Q: The target is a TetR family transcriptional regulator from Dietzia, possibly just one domain: MAILGLLVDDLLSEPLTTAGRLDRLFADVAATAAAAPVYFASLTGELERELAVPAVSAARTEQLTSTLVRLLTPGVAAGEVREDLPLRFLAQMVGSTYISVIRYWRESPDYDITLNSARASHFLTGALAPGTG

The starting antibody Fv, with heavy (HC) and light (LC) chains each numbered sequentially, is: VH: DVQLQESGPSLVKPSQTLSLTCSVTGDSVTNDVWSWIRKFPGNRLEYMGYVLRDGNAFYNPSLKSRISITRDTSKNQYYLDLNSVTTEDTATYYCANKAGDYWGQGTLVTVSA VL: DIVLTQSPATLSVTPGNSVSLSCRASQSVDILLHWYQQKSHESPRLLIKFADQLQSGIPSRFSGSGSGTDFTLSINSVETEDFGMYFCQQLNILPSTFGGGTKLEIK

Here is the predicted structure of the unmutated complex.
């Protein structure tokens, strides 16, 4: 949680598009999994178990969503993010996709996290883009 | 150093089309999202709509049947067309980028017979 | 449409004193709220973006706070150049909407 907040702070300090920030966010997941797979699987498994604890889950979920709202916020002003849905909902979808990529990688030996992290970023970029007016 | 300047008629008759131009200097019109906002007598602001970098436009639903926002990349300009105007469309019209960093000076358009 | 209600409508203040201006949204706009200043015969000037981010070139006596439905613009030690209209704008859901404004005037 705190590590993700620091990454988001770094990405927000750079002149990136929404797509660029998502690409970097998901590329970091793939790089971390490749560099330290046993450690990363253990760490993310513990984080998922924390989310199963009701007293911890509410605060952690709110922190994750708020961090991802911050990640997406500049894109709203830049016209890169759809405005027919609340930004908080869009942030929840980004967060759910982020967690799911990591979970499938932990659960499946054949899951190509590099490829699927890039796919996830591309999918979200498309889903977040403004539609027709 | 981005600058915006509105131009167009100051007087338009009812039922006509109000057409305004925003001239952009200091950056390409393709590099940002450009909007029109108007301020009615009595200090009420209304967001009219904007045009994205790819040329796709989004409009306030209250104006949707009457409004068009377009741009010309060769002239580095974008435009407002508002059809079938009435006296209730009398306002100061501003061009601005969507982020709100840059605004034109505004142009008063009066709709009167 | 999301309605933004600004209060008070008029705020009279002696220069040097501090003030707070309120903007309330009819439903949550998360942090997607901007504050503008508009002086007579001028265009709006962005002061605060995304509830609490000070725009480049704006004096540090301006600050913003809030999220969801309740937002505040604060001006510490008001200067004579600060008198004018202040508007909030939400960018969460189309159409973007503005508040009715607060007039800050000399007491």
């Amino acid at each position: 949680m705190a590590i993700l907040g620091l990454l988001v702070d770094d990405l927000l300090s750079e002149p990136l598009t929404t797509a660029g920030r998502l690409d970097r966010l998901f590329a970091d997941v793939a790089a971390t999994a490749a560099a330290a797979p046993v450690y990363f699987a253990s760490l993310t498994g513990e984080l998922e178990r924390e989310l199963a604890v009701p007293a911890v889950s509410a605060a952690r979920t709110e922190q994750l969503t708020s961090t991802l709202v911050r990640l997406l916020t500049p894109g709203v002003a830049a016209g890169e993010v759809r405005e027919d849905l609340p930004l908080r909902f869009l942030a929840q979808m980004v967060g759910s996709t982020y967690i799911s990529v990591i979970r499938y990688w932990r659960e499946s030996p054949d899951y190509d996290i590099t490829l699927n992290s890039a796919r996830a970023s591309h999918f979200l970029t498309g889903a977040l883009a403004p539609g027709t007016g | 150093d981005v600058q915006l300047q509105e131009s167009g008629p100051s007087l338009v008759k009812p039922s006509q089309t109000l057409s305004l131009t925003c001239s952009v200097t200091g950056d390409s019109v393709t590099n940002d999202v450009w909007s029109w906002i108007r301020k009615f007598p009595g200090n009420r602001l209304e967001y009219m709509g904007y045009v994205l970098r790819d040329g796709n436009a989004f409009y306030n639903p209250s104006l949707k049947s009457r409004i068009s926002i377009t741009r010309d990349t060769s002239k580095n300009q974008y435009y407002l067309d508002l059809n079938s105007v009435t006296t209730e469309d009398t306002a100061t019209y501003y061009c601005a980028n969507k982020a709100g960093d840059y605004w034109g000076q505004g142009t008063l358009v009066t709709v009167s017979a | 449409d999301i309605v933004l209600t600004q209060s008070p409508a008029t705020l009279s203040v002696t220069p040097g004193n501090s003030v707070s201006l309120s903007c309330r949204a009819s439903q949550s706009v998360d942090i997607l709220l901007h504050w503008y200043q508009q002086k007579s015969h001028e265009s709006p000037r962005l002061l605060i973006k995304f509830a609490d981010q000070l725009q480049s070139g704006i004096p540090s006596r301006f600050s913003g706070s809030g999220s969801g439905t309740d937002f505040t613009l604060s001006i510490n030690s008001v200067e004579t150049e600060d008198f004018g209209m202040y508007f909030c704008q939400q960018l969460n859901i189309l159409p973007s909407t503005f508040g009715g404004g607060t007039k800050l005037e000399i007491k």

Where is the site?

A: It spans the target's helical stretch from Val69 to Ala78, the following loop and next helix through Arg88, and the tail from Pro130 to Gly133. All structures and binding effects here come from prediction, not laboratory measurement.

Q: What does the first round's mutation, LC F50R, do?

A: Predicted affinity is far lower. Phe50, in CDR-L2, lies against target Thr73, Pro74 and Ala77, while the arginine variant has no reliable pose. A flexible, charged side chain probably suits this uncharged helix face poorly.

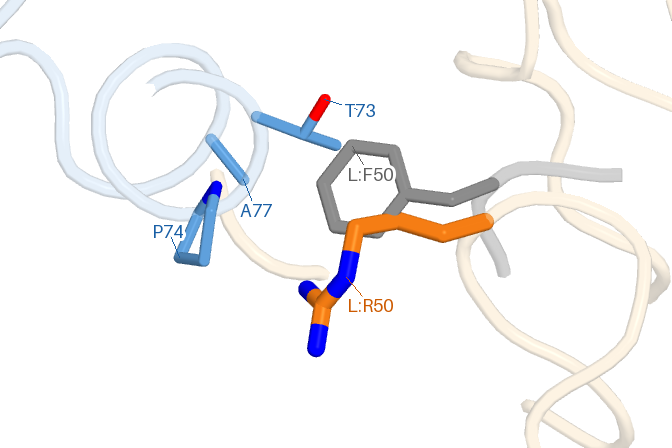
LC F50R beside target Thr73, Pro74 and Ala77, with the old side chain gray, the new one orange and target residues blue. These views use one predicted model apiece and draw its polar contacts as dashes; the discussion ignores those that don't recur across predictions.

Q: And LC D30S, in CDR-L1?

A: It scores below the running best, still the starting design. Asp30 touches target Val69 and forms a salt bridge with Arg88. Serine only grazes Val69, and the lost charge pairing is the likely cost.

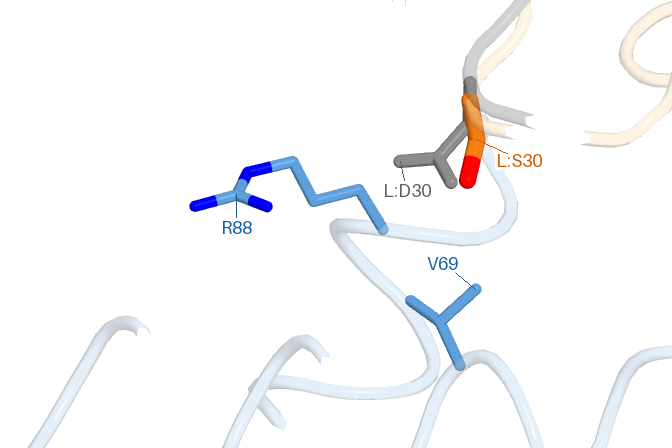
LC D30S with target Val69 and Arg88.

Q: How does HC F58K fare in CDR-H2?

A: Predicted affinity is essentially unchanged, so it is not kept. Phe58 rests along target Pro130 to Gly133. Lysine trades that packing for a hydrogen bond to the Gly131 backbone, while HC Asn56 loses its own bond there and HC Ala99 gains contact with target Ala77. These changes may cancel out.

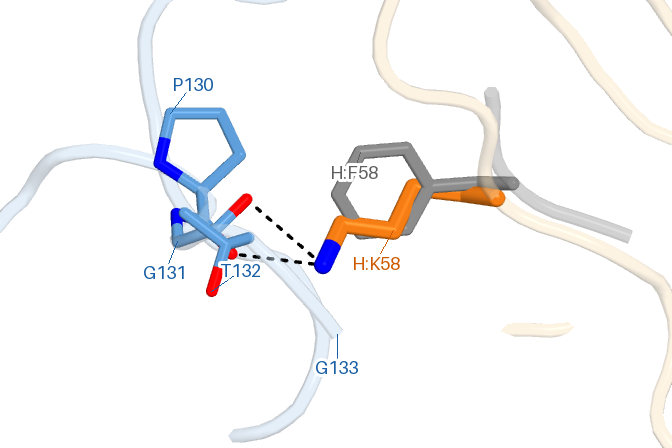
HC F58K with target Pro130 to Gly133.

Q: What about its neighbor, HC A57V?

A: Predicted affinity is lower. Ala57 just brushes target Gly133, and valine makes no lasting contact. HC Asn56 and Phe58 lose contacts with the target's tail, suggesting that the branched side chain disturbs CDR-H2.

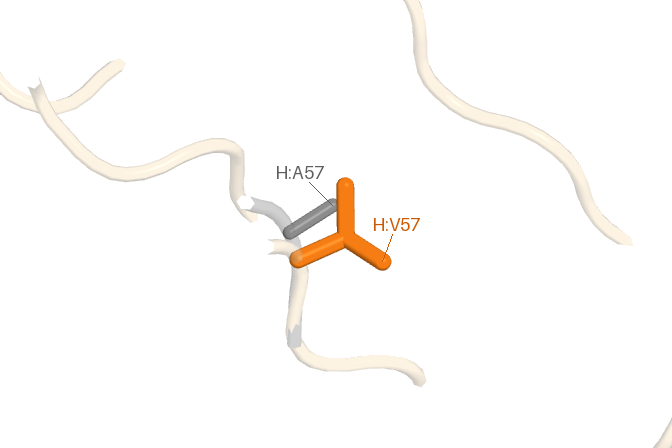
HC A57V, with no target residue close enough to draw.

Q: What comes of HC V33I, in CDR-H1?

A: The variant scores far below the running best. Val33 sits just within reach of target Ala78 and Gly79, and isoleucine leaves the pose uncertain. There may be no room for an extra carbon.

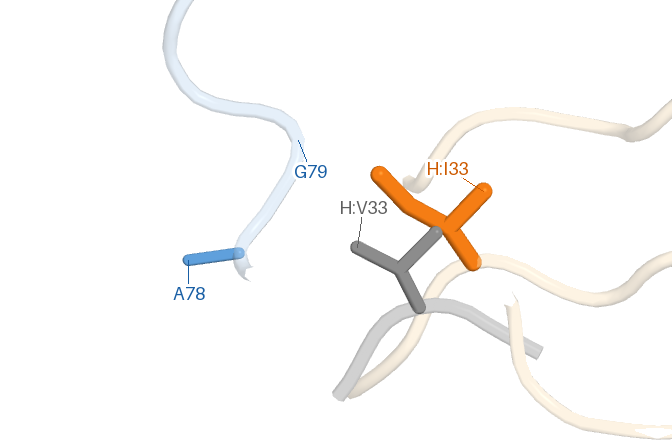
HC V33I with target Ala78 and Gly79.

Q: What if HC Y50N, HC N56G and LC I93H come together?

A: Predicted affinity is much lower, and no dependable pose emerges. The original HC Tyr50 hydrogen-bonds to target Glu83, HC Asn56 bonds to the Gly131 backbone, and LC Ile93 nestles against Leu85 and Pro86. Any of the mutations could be responsible.

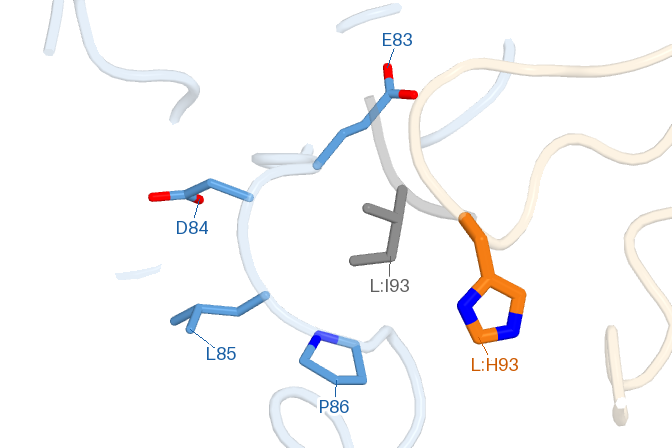
LC I93H with target Glu83 to Pro86.

Q: And HC L52M and N56M with LC L91F?

A: This round lands far below the running best. HC Leu52 contacts target Gly79 and Pro130, HC Asn56 bonds to Gly131, and LC Leu91 skims Val76 and Glu83. The longer or bulkier replacements may crowd the interface, but without a trustworthy pose that is a guess.

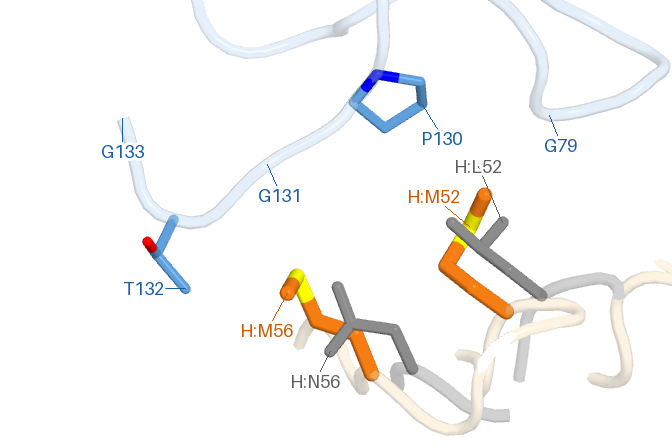
HC N56M and L52M with target Gly79 and Pro130 to Gly133.

Q: How does LC L32I compare?

A: It scores below the running best. Leu32, in CDR-L1, reaches both target Val76 and Leu87, whereas isoleucine keeps only Leu87. The two are equal in size, so this hydrophobic patch seems sensitive to where the side chain branches.

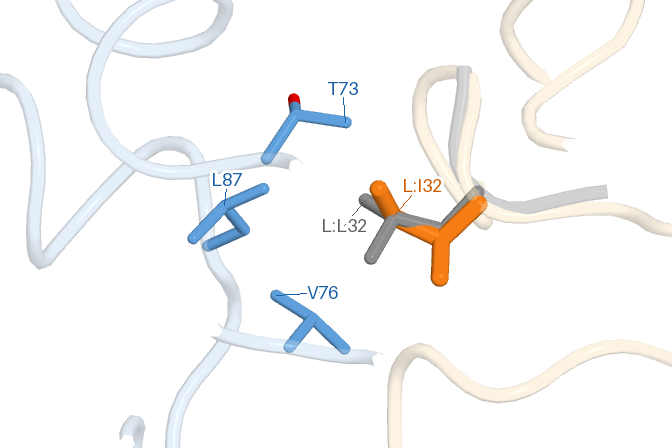
LC L32I with target Thr73, Val76 and Leu87.

Q: What happens with HC V33L, LC D30N and LC F50Y?

A: Predicted affinity is far lower, with no convincing pose. Leucine adds bulk near target Ala78, asparagine removes the charge facing Arg88, and tyrosine adds a hydroxyl to the ring that lay on the helix. Their effects cannot be separated.

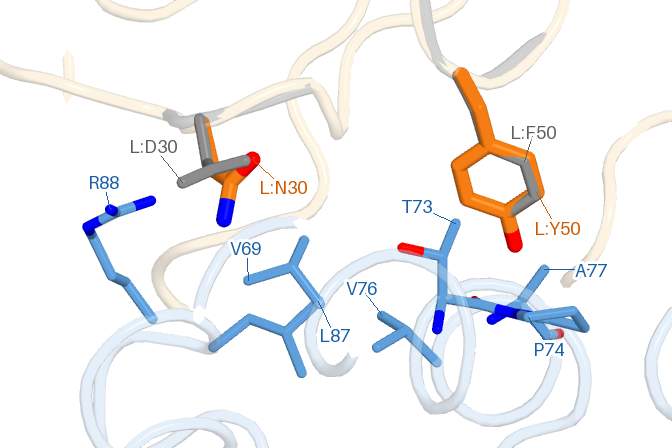
LC F50Y and D30N, laid onto the earlier design's pose, with target residues including Thr73, Ala77 and Arg88.

Q: And HC V33P and A57Y with LC D30I?

A: Together they score well below the running best. HC Pro33 presses on target Ala78, HC Tyr57 finds no stable partner, and LC Ile30 touches Arg88 but cannot form a salt bridge. HC Leu52 and Phe58 also lose packing, so several causes are plausible.

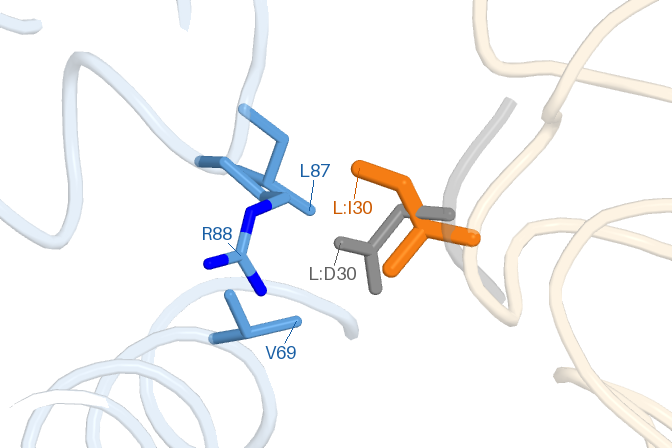
LC D30I with target Val69, Leu87 and Arg88.

Q: What about HC Y50H, HC A99G and LC N92D?

A: Predicted affinity is higher, and all three enter the new running best. LC Asp92, in CDR-L3, keeps asparagine's hydrogen bond to the target Leu87 backbone and adds contact with Pro86. HC Gly99 grazes Ala77 as alanine did. HC His50 gives up the bond to Glu83, and other CDR-H2 contacts disappear too. The contacts do not explain the gain, and no single mutation can be credited.

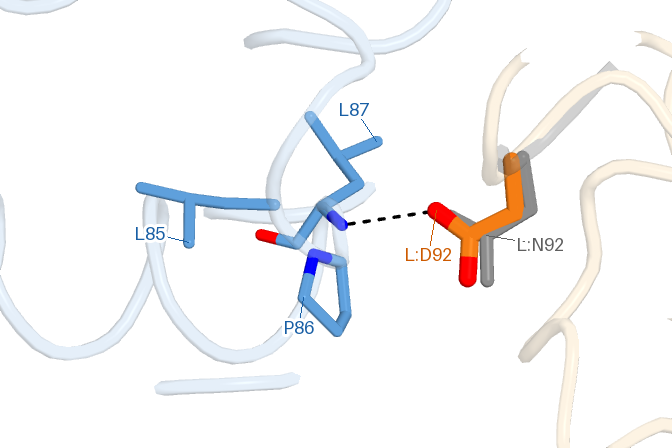
LC N92D with target Leu85, Pro86 and Leu87.

Q: What does HC F58K do in this background?

A: It scores above the running best and is carried forward. Here Phe58 has no steady hold on the target, whereas lysine lies against Pro130 and hydrogen-bonds to its backbone, although a few contacts elsewhere drop out. The same mutation made no difference earlier, perhaps because phenylalanine then had packing to lose.

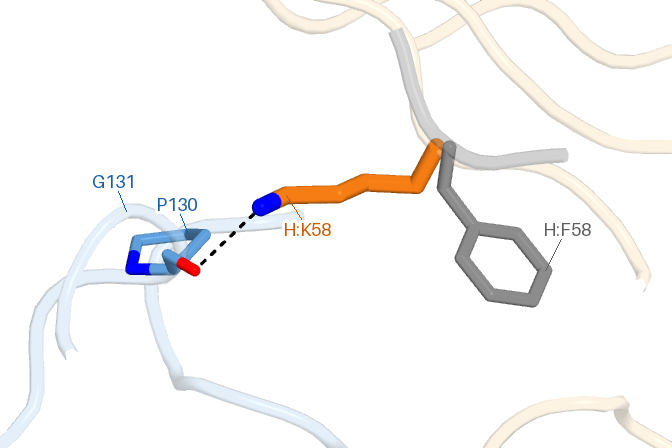
HC F58K with target Pro130 and Gly131.

Q: And HC G99N, in CDR-H3?

A: Predicted affinity stays about level, so glycine remains. Asparagine makes fuller contact with target Ala77 than glycine's light touch, apparently without benefit.

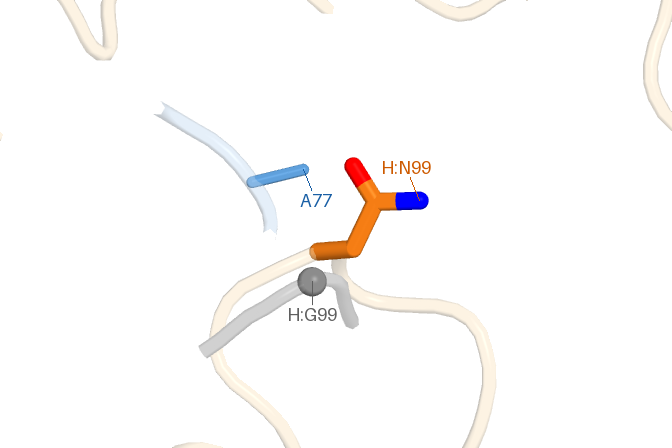
HC G99N with target Ala77.

Q: How does HC V33A fare?

A: Predicted affinity is higher, making this the running best. Like valine, alanine only brushes target Ala78 and Gly79, but its neighbors change. HC Arg53 swaps its bond to the Ala78 backbone for a salt bridge with Glu80, HC Lys58 bonds to the Gly131 backbone, and HC Lys98 regains contact with Gly79. A smaller side chain may let the loops settle better, consistent with the isoleucine result.

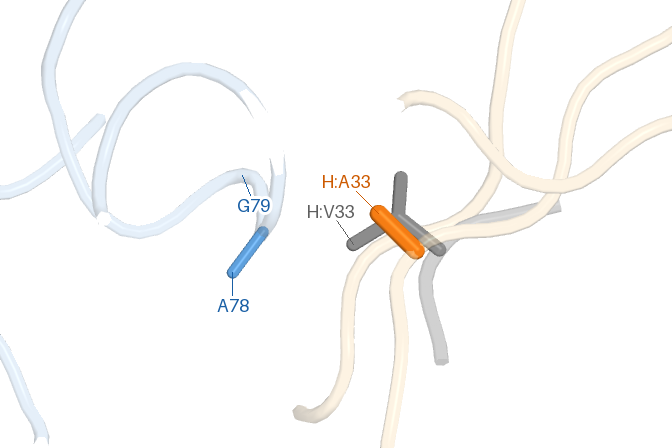
HC V33A with target Ala78 and Gly79.

Q: What follows from LC I31V, D92Y and L94Y?

A: The combination scores far below the running best. Ile31 covers target Val69 and Thr73, but valine only grazes Thr73. Tyr92 rests on Pro86 and Leu87 without aspartate's hydrogen bond, while Tyr94 keeps the backbone bond to Glu83. HC Lys58 also loses its bond to Gly131. These losses may add up, though none is tested alone.

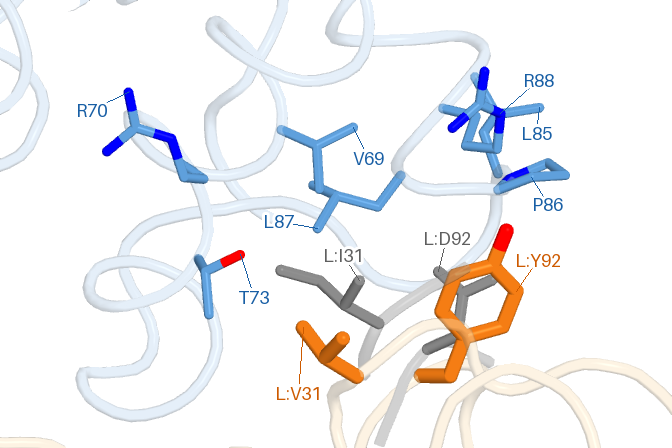
LC D92Y and I31V with target residues including Val69, Thr73, Pro86 and Leu87.

Q: And HC G99P?

A: Predicted affinity is lower. In the running best, Gly99 now forms a backbone-to-backbone hydrogen bond with target Ala77. Proline touches Ala77 but lacks an amide hydrogen and stiffens the loop. Losing that bond probably outweighs new contacts from HC Arg53 and LC Leu91.

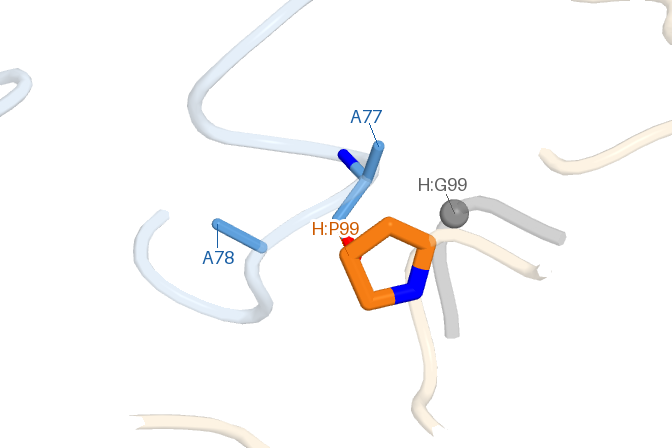
HC G99P with target Ala77 and Ala78.

Q: Which design is best overall?

A: The one carrying HC V33A, Y50H, F58K and A99G with LC N92D. It has a confidently modelled interface and far higher predicted affinity than the start: VH: DVQLQESGPSLVKPSQTLSLTCSVTGDSVTNDAWSWIRKFPGNRLEYMGHVLRDGNAKYNPSLKSRISITRDTSKNQYYLDLNSVTTEDTATYYCANKGGDYWGQGTLVTVSA VL: DIVLTQSPATLSVTPGNSVSLSCRASQSVDILLHWYQQKSHESPRLLIKFADQLQSGIPSRFSGSGSGTDFTLSINSVETEDFGMYFCQQLDILPSTFGGGTKLEIK

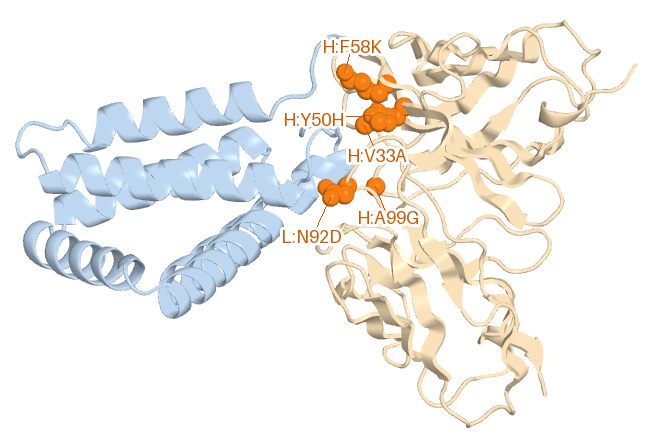
The final complex, with the target pale blue, the binder pale orange and side chains that differ from the start as orange spheres.

Q: What does this target want from a binder?

A: The predictions favor hydrophobic LC side chains along the target's helices and loop: Ile31 on Val69 and Thr73, Leu32 on Val76 and Leu87, Phe50 on Thr73, and Ile93 on Leu85 and Pro86. Complementary charges accompany them, with LC Asp30 facing target Arg88, HC Arg53 facing Glu80 and HC Lys98 facing Glu83, though only the first is probed by mutation.

The target's backbone offers hydrogen bonds: Val76 to HC Lys98, Ala77 to HC Gly99, Gly131 to HC Lys58, Glu83 to LC Leu94 and Leu87 to LC Asp92.

The predictions also favor alanine at HC 33 and 57. They disfavor extra bulk at either position, proline at HC 99, arginine at LC 50, isoleucine at LC 32 and loss of the negative charge at LC 30.